Refining a minibinder against a Bacteroidota glyoxalase family protein

The starting design is a helical minibinder of 68 residues, modelled with its second helix against the strands of a glyoxalase/bleomycin resistance protein/dioxygenase from Bacteroidota. The structures and all changes in binding are computed, with no measurement to confirm them.

Target sequence: MKAIDIIMLPVKDRQQAKKFYLKLGFQIVLEAKDPHGEDWIQMGFPGHSTTISLAGFQGLICETEDIEKEIKQLKIDGIEVGKIDDTPWGRFAWLKDLDGNSVCLRQIVEKDFNTVF

Starting binder sequence: DRIERIKEFVKELPEDLDSEQLEMLLVIFLHALYKGNEGFGKALADRFTDDDLDDIIEIFFARAEKRQ

This is the structural model for those sequences.
Amino acid sequence: MKAIDIIMLPVKDRQQAKKFYLKLGFQIVLEAKDPHGEDWIQMGFPGHSTTISLAGFQGLICETEDIEKEIKQLKIDGIEVGKIDDTPWGRFAWLKDLDGNSVCLRQIVEKDFNTVF
Amino acid sequence: DRIERIKEFVKELPEDLDSEQLEMLLVIFLHALYKGNEGFGKALADRFTDDDLDDIIEIFFARAEKRQ
């Protein structure tokens, strides 16, 4: 496991949570709205890649350099991991911790971006 | 054309993804745009405007609604 890229942080009120984390020194990375007017807010610190996403559930998005090797070791350690989903922006595998929190393993895969997007 | 390619990509996502998994994938995609200087993320940042971001969010949300 190389890094935690994104923490899905459960909050009751995304605008109030944003104000709180701004006081702690977080900066807005991305702010947008869905079609129902719900805020999509990611926050972090300049010079650091880890961000929080203000959400309705708890989760971790973790980066790995080699998802197949990582899954092999996790299975040896008795951890159940879902199948690998291959996408144009990476390979992903899904698991749950003992409390049901989502964990996404992410491996970035270089692709010819012009042929995909 | 780029938005249509994203629509096709979203259709290719596994049918068994739940709404949390879809939300996490969208957040991963948007995070890549923020980093800008990392391989895949830089390619995304060079290709998409703010209006494109709004369209991408709408596409993912529509997929999640069909699953609910």

The binder's Met24, Leu25, Val27 and Ile28 cover a hydrophobic surface that includes target Met8, Trp40, Ile61, Phe92 and Trp94. Its first helix reaches target Trp89 and Phe117, and its fourth lies beside the target loop at Pro35.

Round 1 tests His31Ser. The histidine rests against target Ile6 and Thr51 and hydrogen bonds to the Ser49 backbone. The replacement is predicted to be neutral and is set aside. Serine bonds to target Gln42 instead, while binder Lys35 takes over the Ser49 bond, which may offset the lost ring.

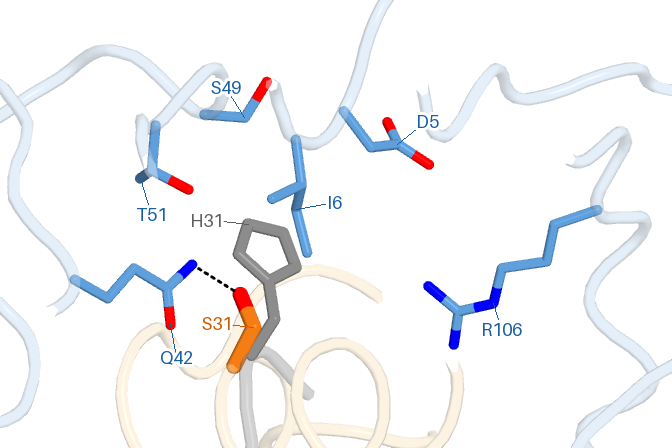
His31Ser near target Gln42, Ser49 and Thr51, with the old side chain gray, the new one orange and target residues blue. Throughout, dashed lines are the polar contacts of just the one model drawn; the description keeps to bonds found in a majority of the models.

Round 2 replaces the same histidine, beside target Ile6, Ser49 and Thr51, with His31Lys. This is expected to help and becomes the best design so far. Lysine preserves those contacts, adding a salt bridge to target Asp5 and hydrogen bonds to Thr51 and the Asp5 backbone. Its reach and charge probably suit this polar edge.

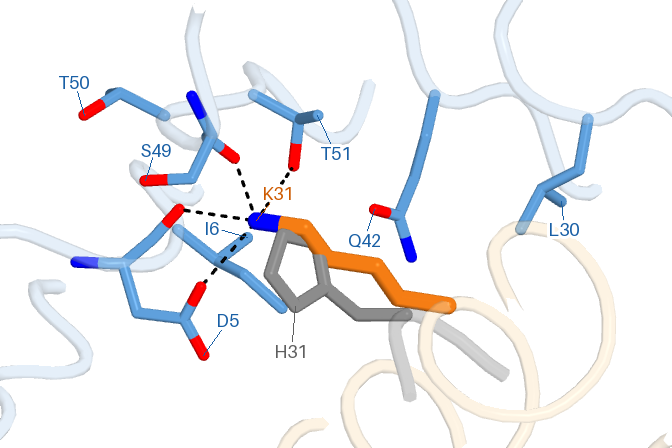
His31Lys with target Asp5, Ile6, Ser49 and Thr51.

Round 3 tries Leu25Met, where leucine lies against target Phe92 and Trp94. The model sees no real change, so leucine stays. Methionine also reaches target Trp89, but either hydrophobic side chain seems adequate among these rings.

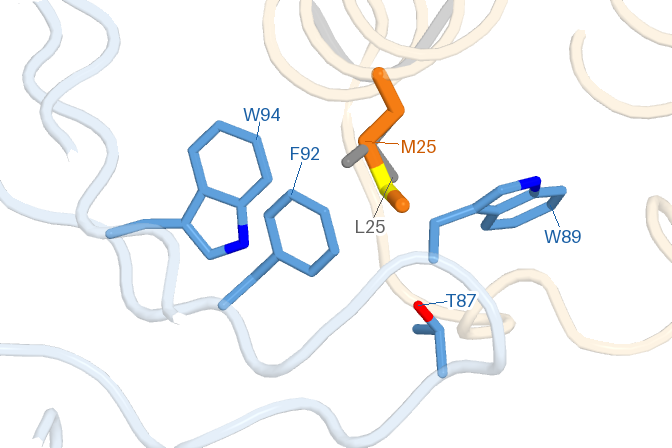
Leu25Met with target Trp89, Phe92 and Trp94.

Round 4 combines Gly41Met and Ile57Met. The glycine has no stable target contact, while the isoleucine touches target Asp34, Pro35 and Trp40. This variant is more likely to bind, by the model, and both replacements carry forward. Met57 has the same partners and Met41 has none, though binder Glu38 gains a salt bridge to target Arg106. Replacing glycine may steady the third helix, but neither replacement is tested alone.

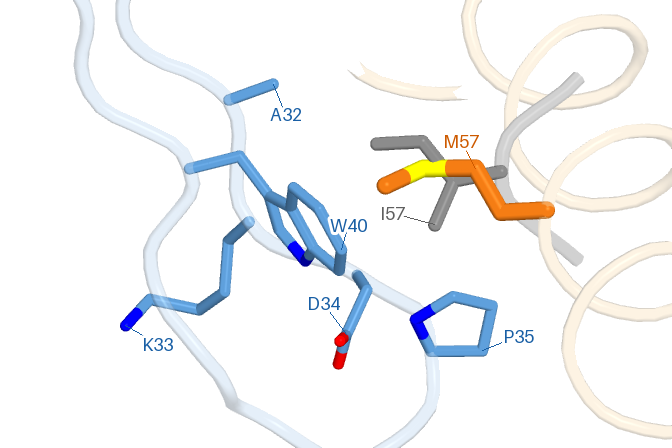
Ile57Met with target Asp34, Pro35 and Trp40.

Round 5 pairs Ile6Thr with Val27Thr. Binder Ile6 has no lasting target contact in this model, whereas Val27 sits among target Ile6, Met8, Trp40 and Ser53. The pair is predicted to be deleterious and is dropped. Thr6 only grazes the target's tail, Thr27 loses Trp40 and Ser53, and the Glu38 salt bridge disappears. A hydroxyl may be poorly satisfied in either hydrophobic setting.

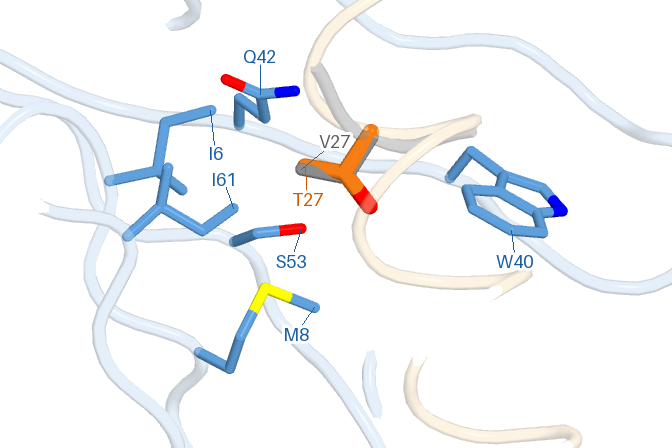
Val27Thr with target Ile6, Met8, Trp40 and Ser53.

Round 6 makes Phe9Tyr and Leu25Ile. The phenylalanine touches target Pro88 and Phe117, and the leucine target Phe92 and Trp94. The prediction is neutral, and neither is kept. Tyr9 retains only Pro88, while Ile25 trades Phe92 for Trp89. Both positions seem to tolerate similar side chains.

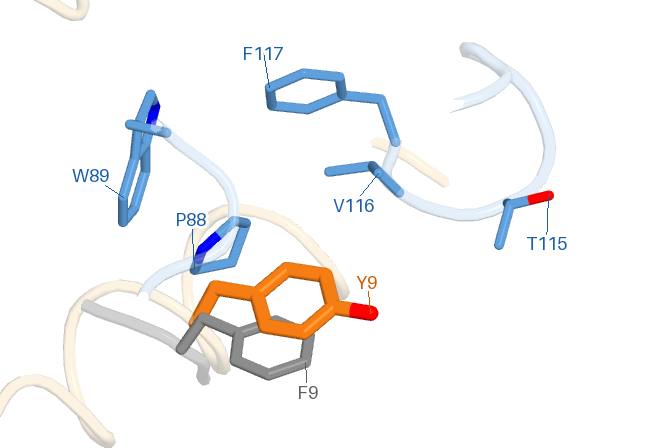
Phe9Tyr with target Pro88, Trp89 and Phe117.

Round 7 introduces Arg5Asn and Leu26Lys, at residues touching target Phe117 and Trp40 respectively. Together they are expected to hurt and are discarded. Asn5 loses its contact, Lys26 still meets Trp40, and binder Leu25 and Glu38 part from target Trp94 and Arg106. The shorter reach at 5 or the new charge at 26 could be responsible.

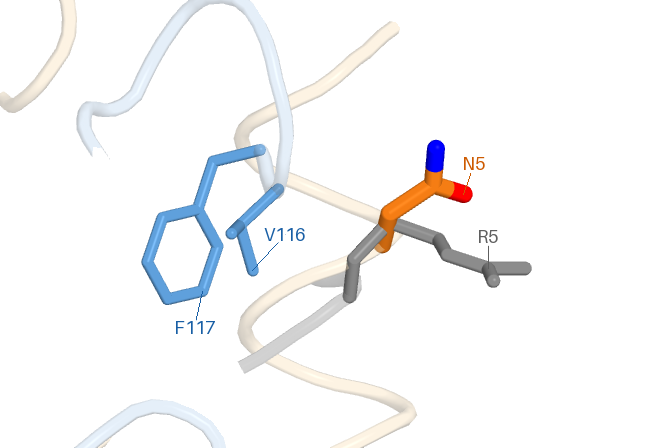
Arg5Asn with target Val116 and Phe117.

Round 8 brings Arg2Lys, Phe9His and Lys35Arg. The old residues touch target Phe113, target Pro88 and Phe117, and, faintly, target His48 and Ser49, in that order. The set is predicted to be neutral and goes no further. Lys2 and His9 keep their partners, and Arg35 bonds to the His48 and Ser49 backbone. Binder Asp16 also approaches target Asp85, a repulsion that might cancel any gain.

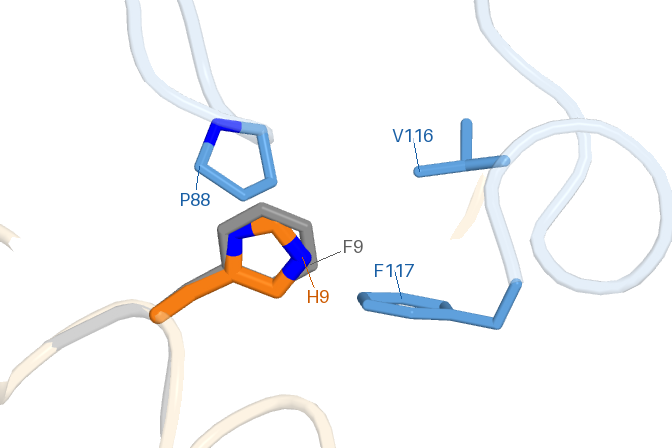
Phe9His with target Pro88, Val116 and Phe117.

Round 9 tests Met24Trp, Tyr34Met and Phe40Trp. Met24 nestles among target Met8, Phe57, Ile61 and Trp94, Tyr34 touches target Leu30, and Phe40 meets target Trp89 and Phe117. The variant is far less likely to bind, by the model, and is dropped. Met34 keeps its partner, and binder Trp40 exchanges Trp89 for Phe113. Trp24 reaches target Leu60 and Cys104 but loses Trp94, while binder Glu20 loses its bonds to target Lys96 and Ser102. Crowding at 24 is plausible, though not isolated.

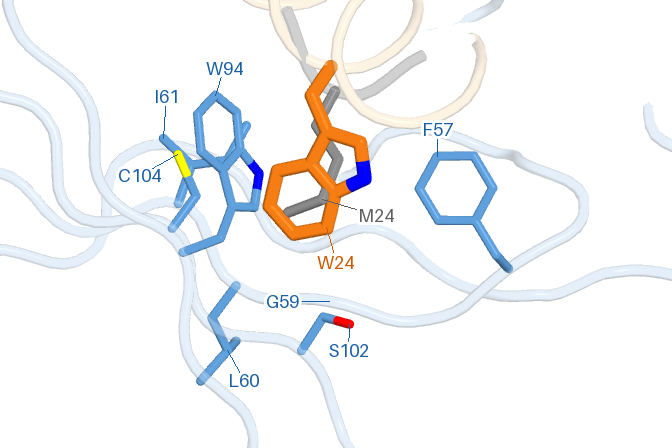
Met24Trp with target Phe57, Ile61, Trp94 and Cys104.

Round 10 tries Arg5Gln and Leu26Ser, again at the contacts with target Phe117 and Trp40. The pair is predicted to be deleterious and is not kept. Both contacts survive, but the binder's fourth helix loses some contact with target Asp34 and Pro35. As in round 7, a polar residue at 26 may cover Trp40 less well, although position 5 changes both times too.

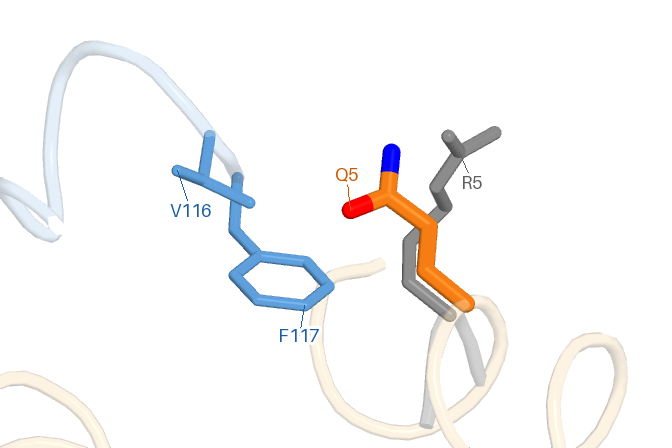
Arg5Gln with target Val116 and Phe117.

Round 11 combines Lys35Leu and Glu58Leu. The lysine only brushes target His48 and Ser49, while the glutamate touches target Pro35 and hydrogen bonds to His36. The pair is expected to help, giving a new best design so far. Leu35 grazes target Val29, and Leu58 keeps only Pro35. Nonpolar side chains may be easier to bury here, but the contacts alone do not explain the gain.

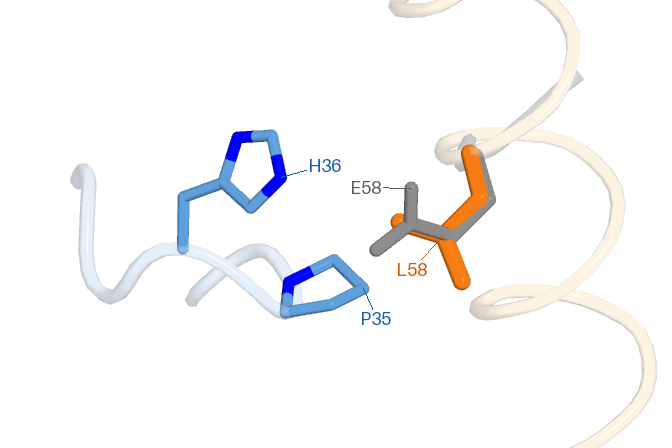
Glu58Leu with target Pro35 and His36.

Round 12 makes Ile28Trp and Leu30Lys. The isoleucine sits among target Ile61, Trp89, Phe92 and Arg106, and the leucine against target Leu30 and Trp40. The pair is predicted to be strongly deleterious and is discarded. The model cannot place this binder reliably, so its contacts are unknown. Excess bulk, a buried charge or both could disrupt the central helix's fit.

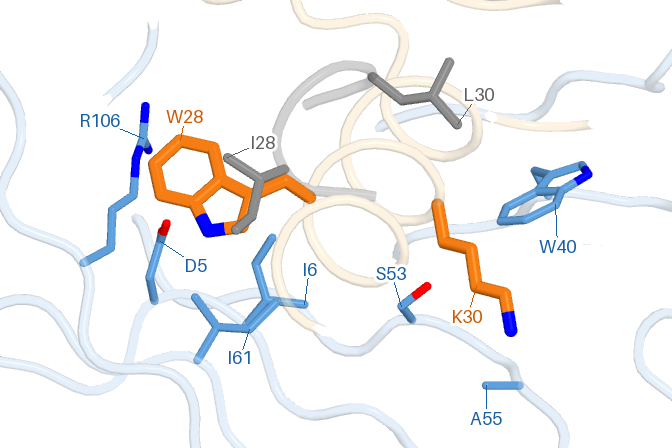
Ile28Trp and Leu30Lys overlaid on the earlier design's pose, with target Ile6, Trp40, Ile61 and Arg106.

Round 13 tests Tyr34Lys, at a residue touching target Leu30. It is predicted to be neutral, so tyrosine stays. Lysine lies along target Val29 and Leu30, where its aliphatic stem apparently substitutes for the ring.

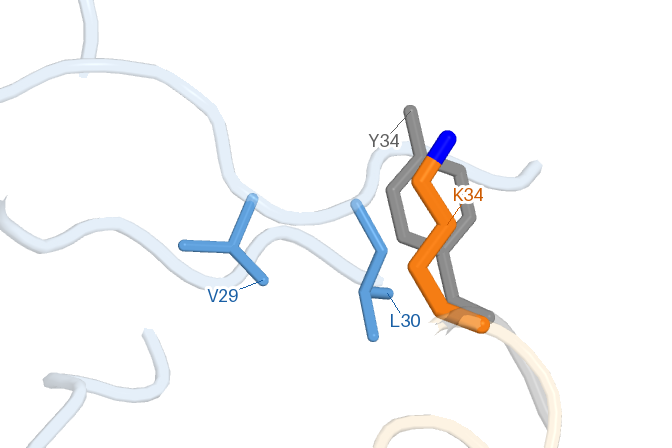
Tyr34Lys with target Val29 and Leu30.

Round 14 pairs Gln21Lys with Glu38His. The glutamine rests on target Trp94, and the glutamate forms the salt bridge to target Arg106. This variant is less likely to bind, by the model, and is set aside. Lys21 keeps Trp94, but His38 has no stable partner. The missing salt bridge is a reasonable suspect, though Lys21 may contribute.

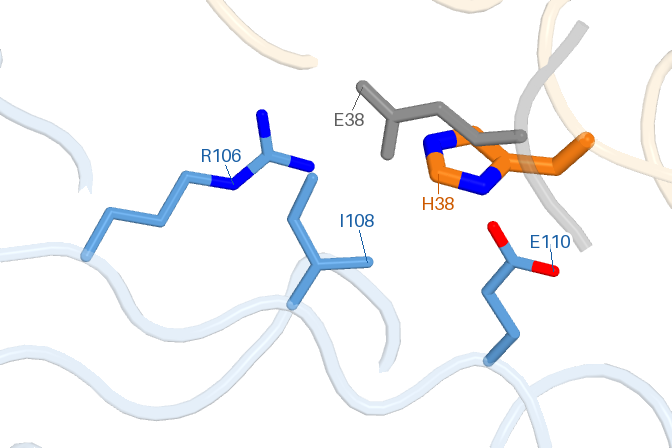
Glu38His with target Arg106, Ile108 and Glu110.

Round 15 combines Arg2Pro with Tyr34Lys. The arginine touches target Phe113 and hydrogen bonds to Asn114, and the tyrosine meets target Leu30. Predicted binding is about unchanged, and neither carries forward. Pro2 contacts target Phe117 instead and Lys34 stays on Leu30, suggesting that the arginine's hydrogen bond is dispensable.

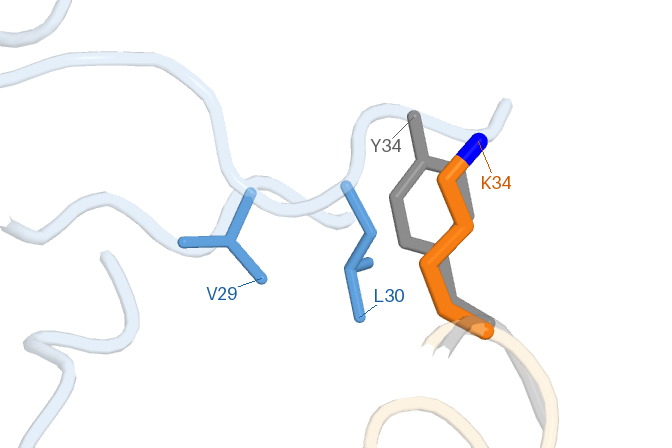
Tyr34Lys, from the variant with Arg2Pro, beside target Val29 and Leu30.

Round 16 introduces Glu23Tyr, Leu25Met and Lys31Asn. Glu23 touches target Trp40 and Phe57, Leu25 touches target Phe92 and Trp94, and Lys31 bonds to target Asp5, Ser49 and Thr51. The combination is predicted to be beneficial and becomes the best design so far. Tyr23 adds contact with target Met8 and a hydrogen bond to Arg14, and Met25 gains a backbone hydrogen bond to target Trp89. Asn31 gives up Asp5 and Ser49 but keeps Ile6 and Thr51, while binder Leu35 settles against Ser49 and Thr51. Tyrosine plausibly suits its aromatic neighbors, and Leu25Met alone was neutral earlier, but the credit cannot be assigned.

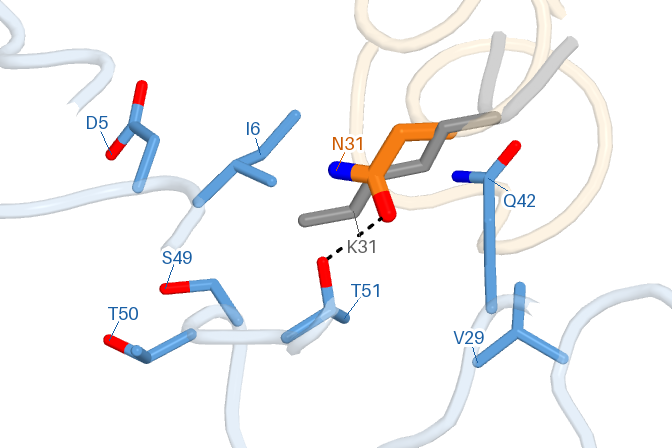
Lys31Asn with target Asp5, Ile6, Ser49 and Thr51.

Round 17 tests Ile6Ala, where the binder's isoleucine now touches target Phe117. It is expected to hurt, so isoleucine stays. Alanine loses that contact, binder Phe9 shifts from target Thr87 and Trp89 to Phe117, and the Met25 hydrogen bond disappears. Together with round 5, this suggests that a larger hydrophobic residue helps position the first helix.

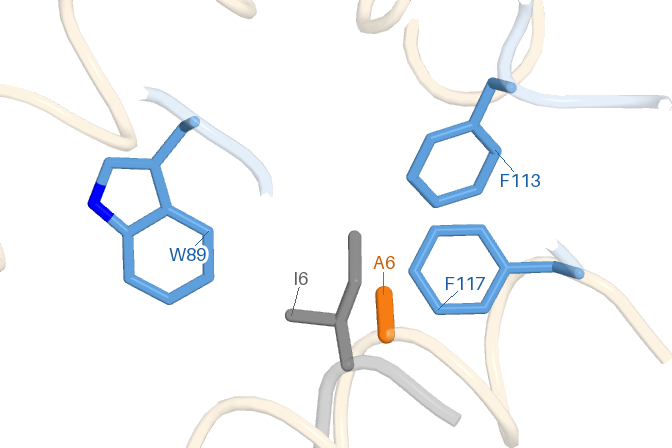
Ile6Ala with target Trp89, Phe113 and Phe117.

The overall best is the round 16 design, carrying Glu23Tyr, Leu25Met, His31Asn, Lys35Leu, Gly41Met, Ile57Met and Glu58Leu. By the model it is far more likely to bind than the starting design, and its interface is predicted with confidence.

Final binder sequence: DRIERIKEFVKELPEDLDSEQLYMMLVIFLNALYLGNEGFMKALADRFTDDDLDDIMLIFFARAEKRQ

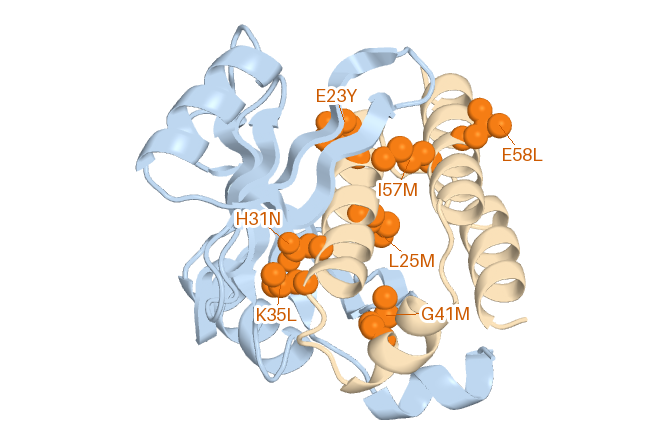
The final complex, with the target pale blue, the binder pale orange and side chains that differ from the start as orange spheres.

For this target, the predictions favor a central helix with moderately sized hydrophobic residues at binder positions 24 through 28 and 30, covering the surface around target Met8, Trp40, Ile61, Phe92 and Trp94. Around it, they favor isoleucine at 6 near target Phe117 and, from combined replacements, tyrosine at 23 and nonpolar residues at 35, 41, 57 and 58. Polar partners suit the rim, with Glu20 facing target Lys96, Glu38 facing Arg106, and lysine or asparagine at 31 bonding to Thr51. Binder positions 2, 9 and 34 appear more forgiving. The models argue against shrinking the binder's Ile6 and, with less certainty about each single replacement, against shortening Arg5, removing the acid at 38, putting tryptophan at 24 or 28, or making 26, 27 or 30 polar.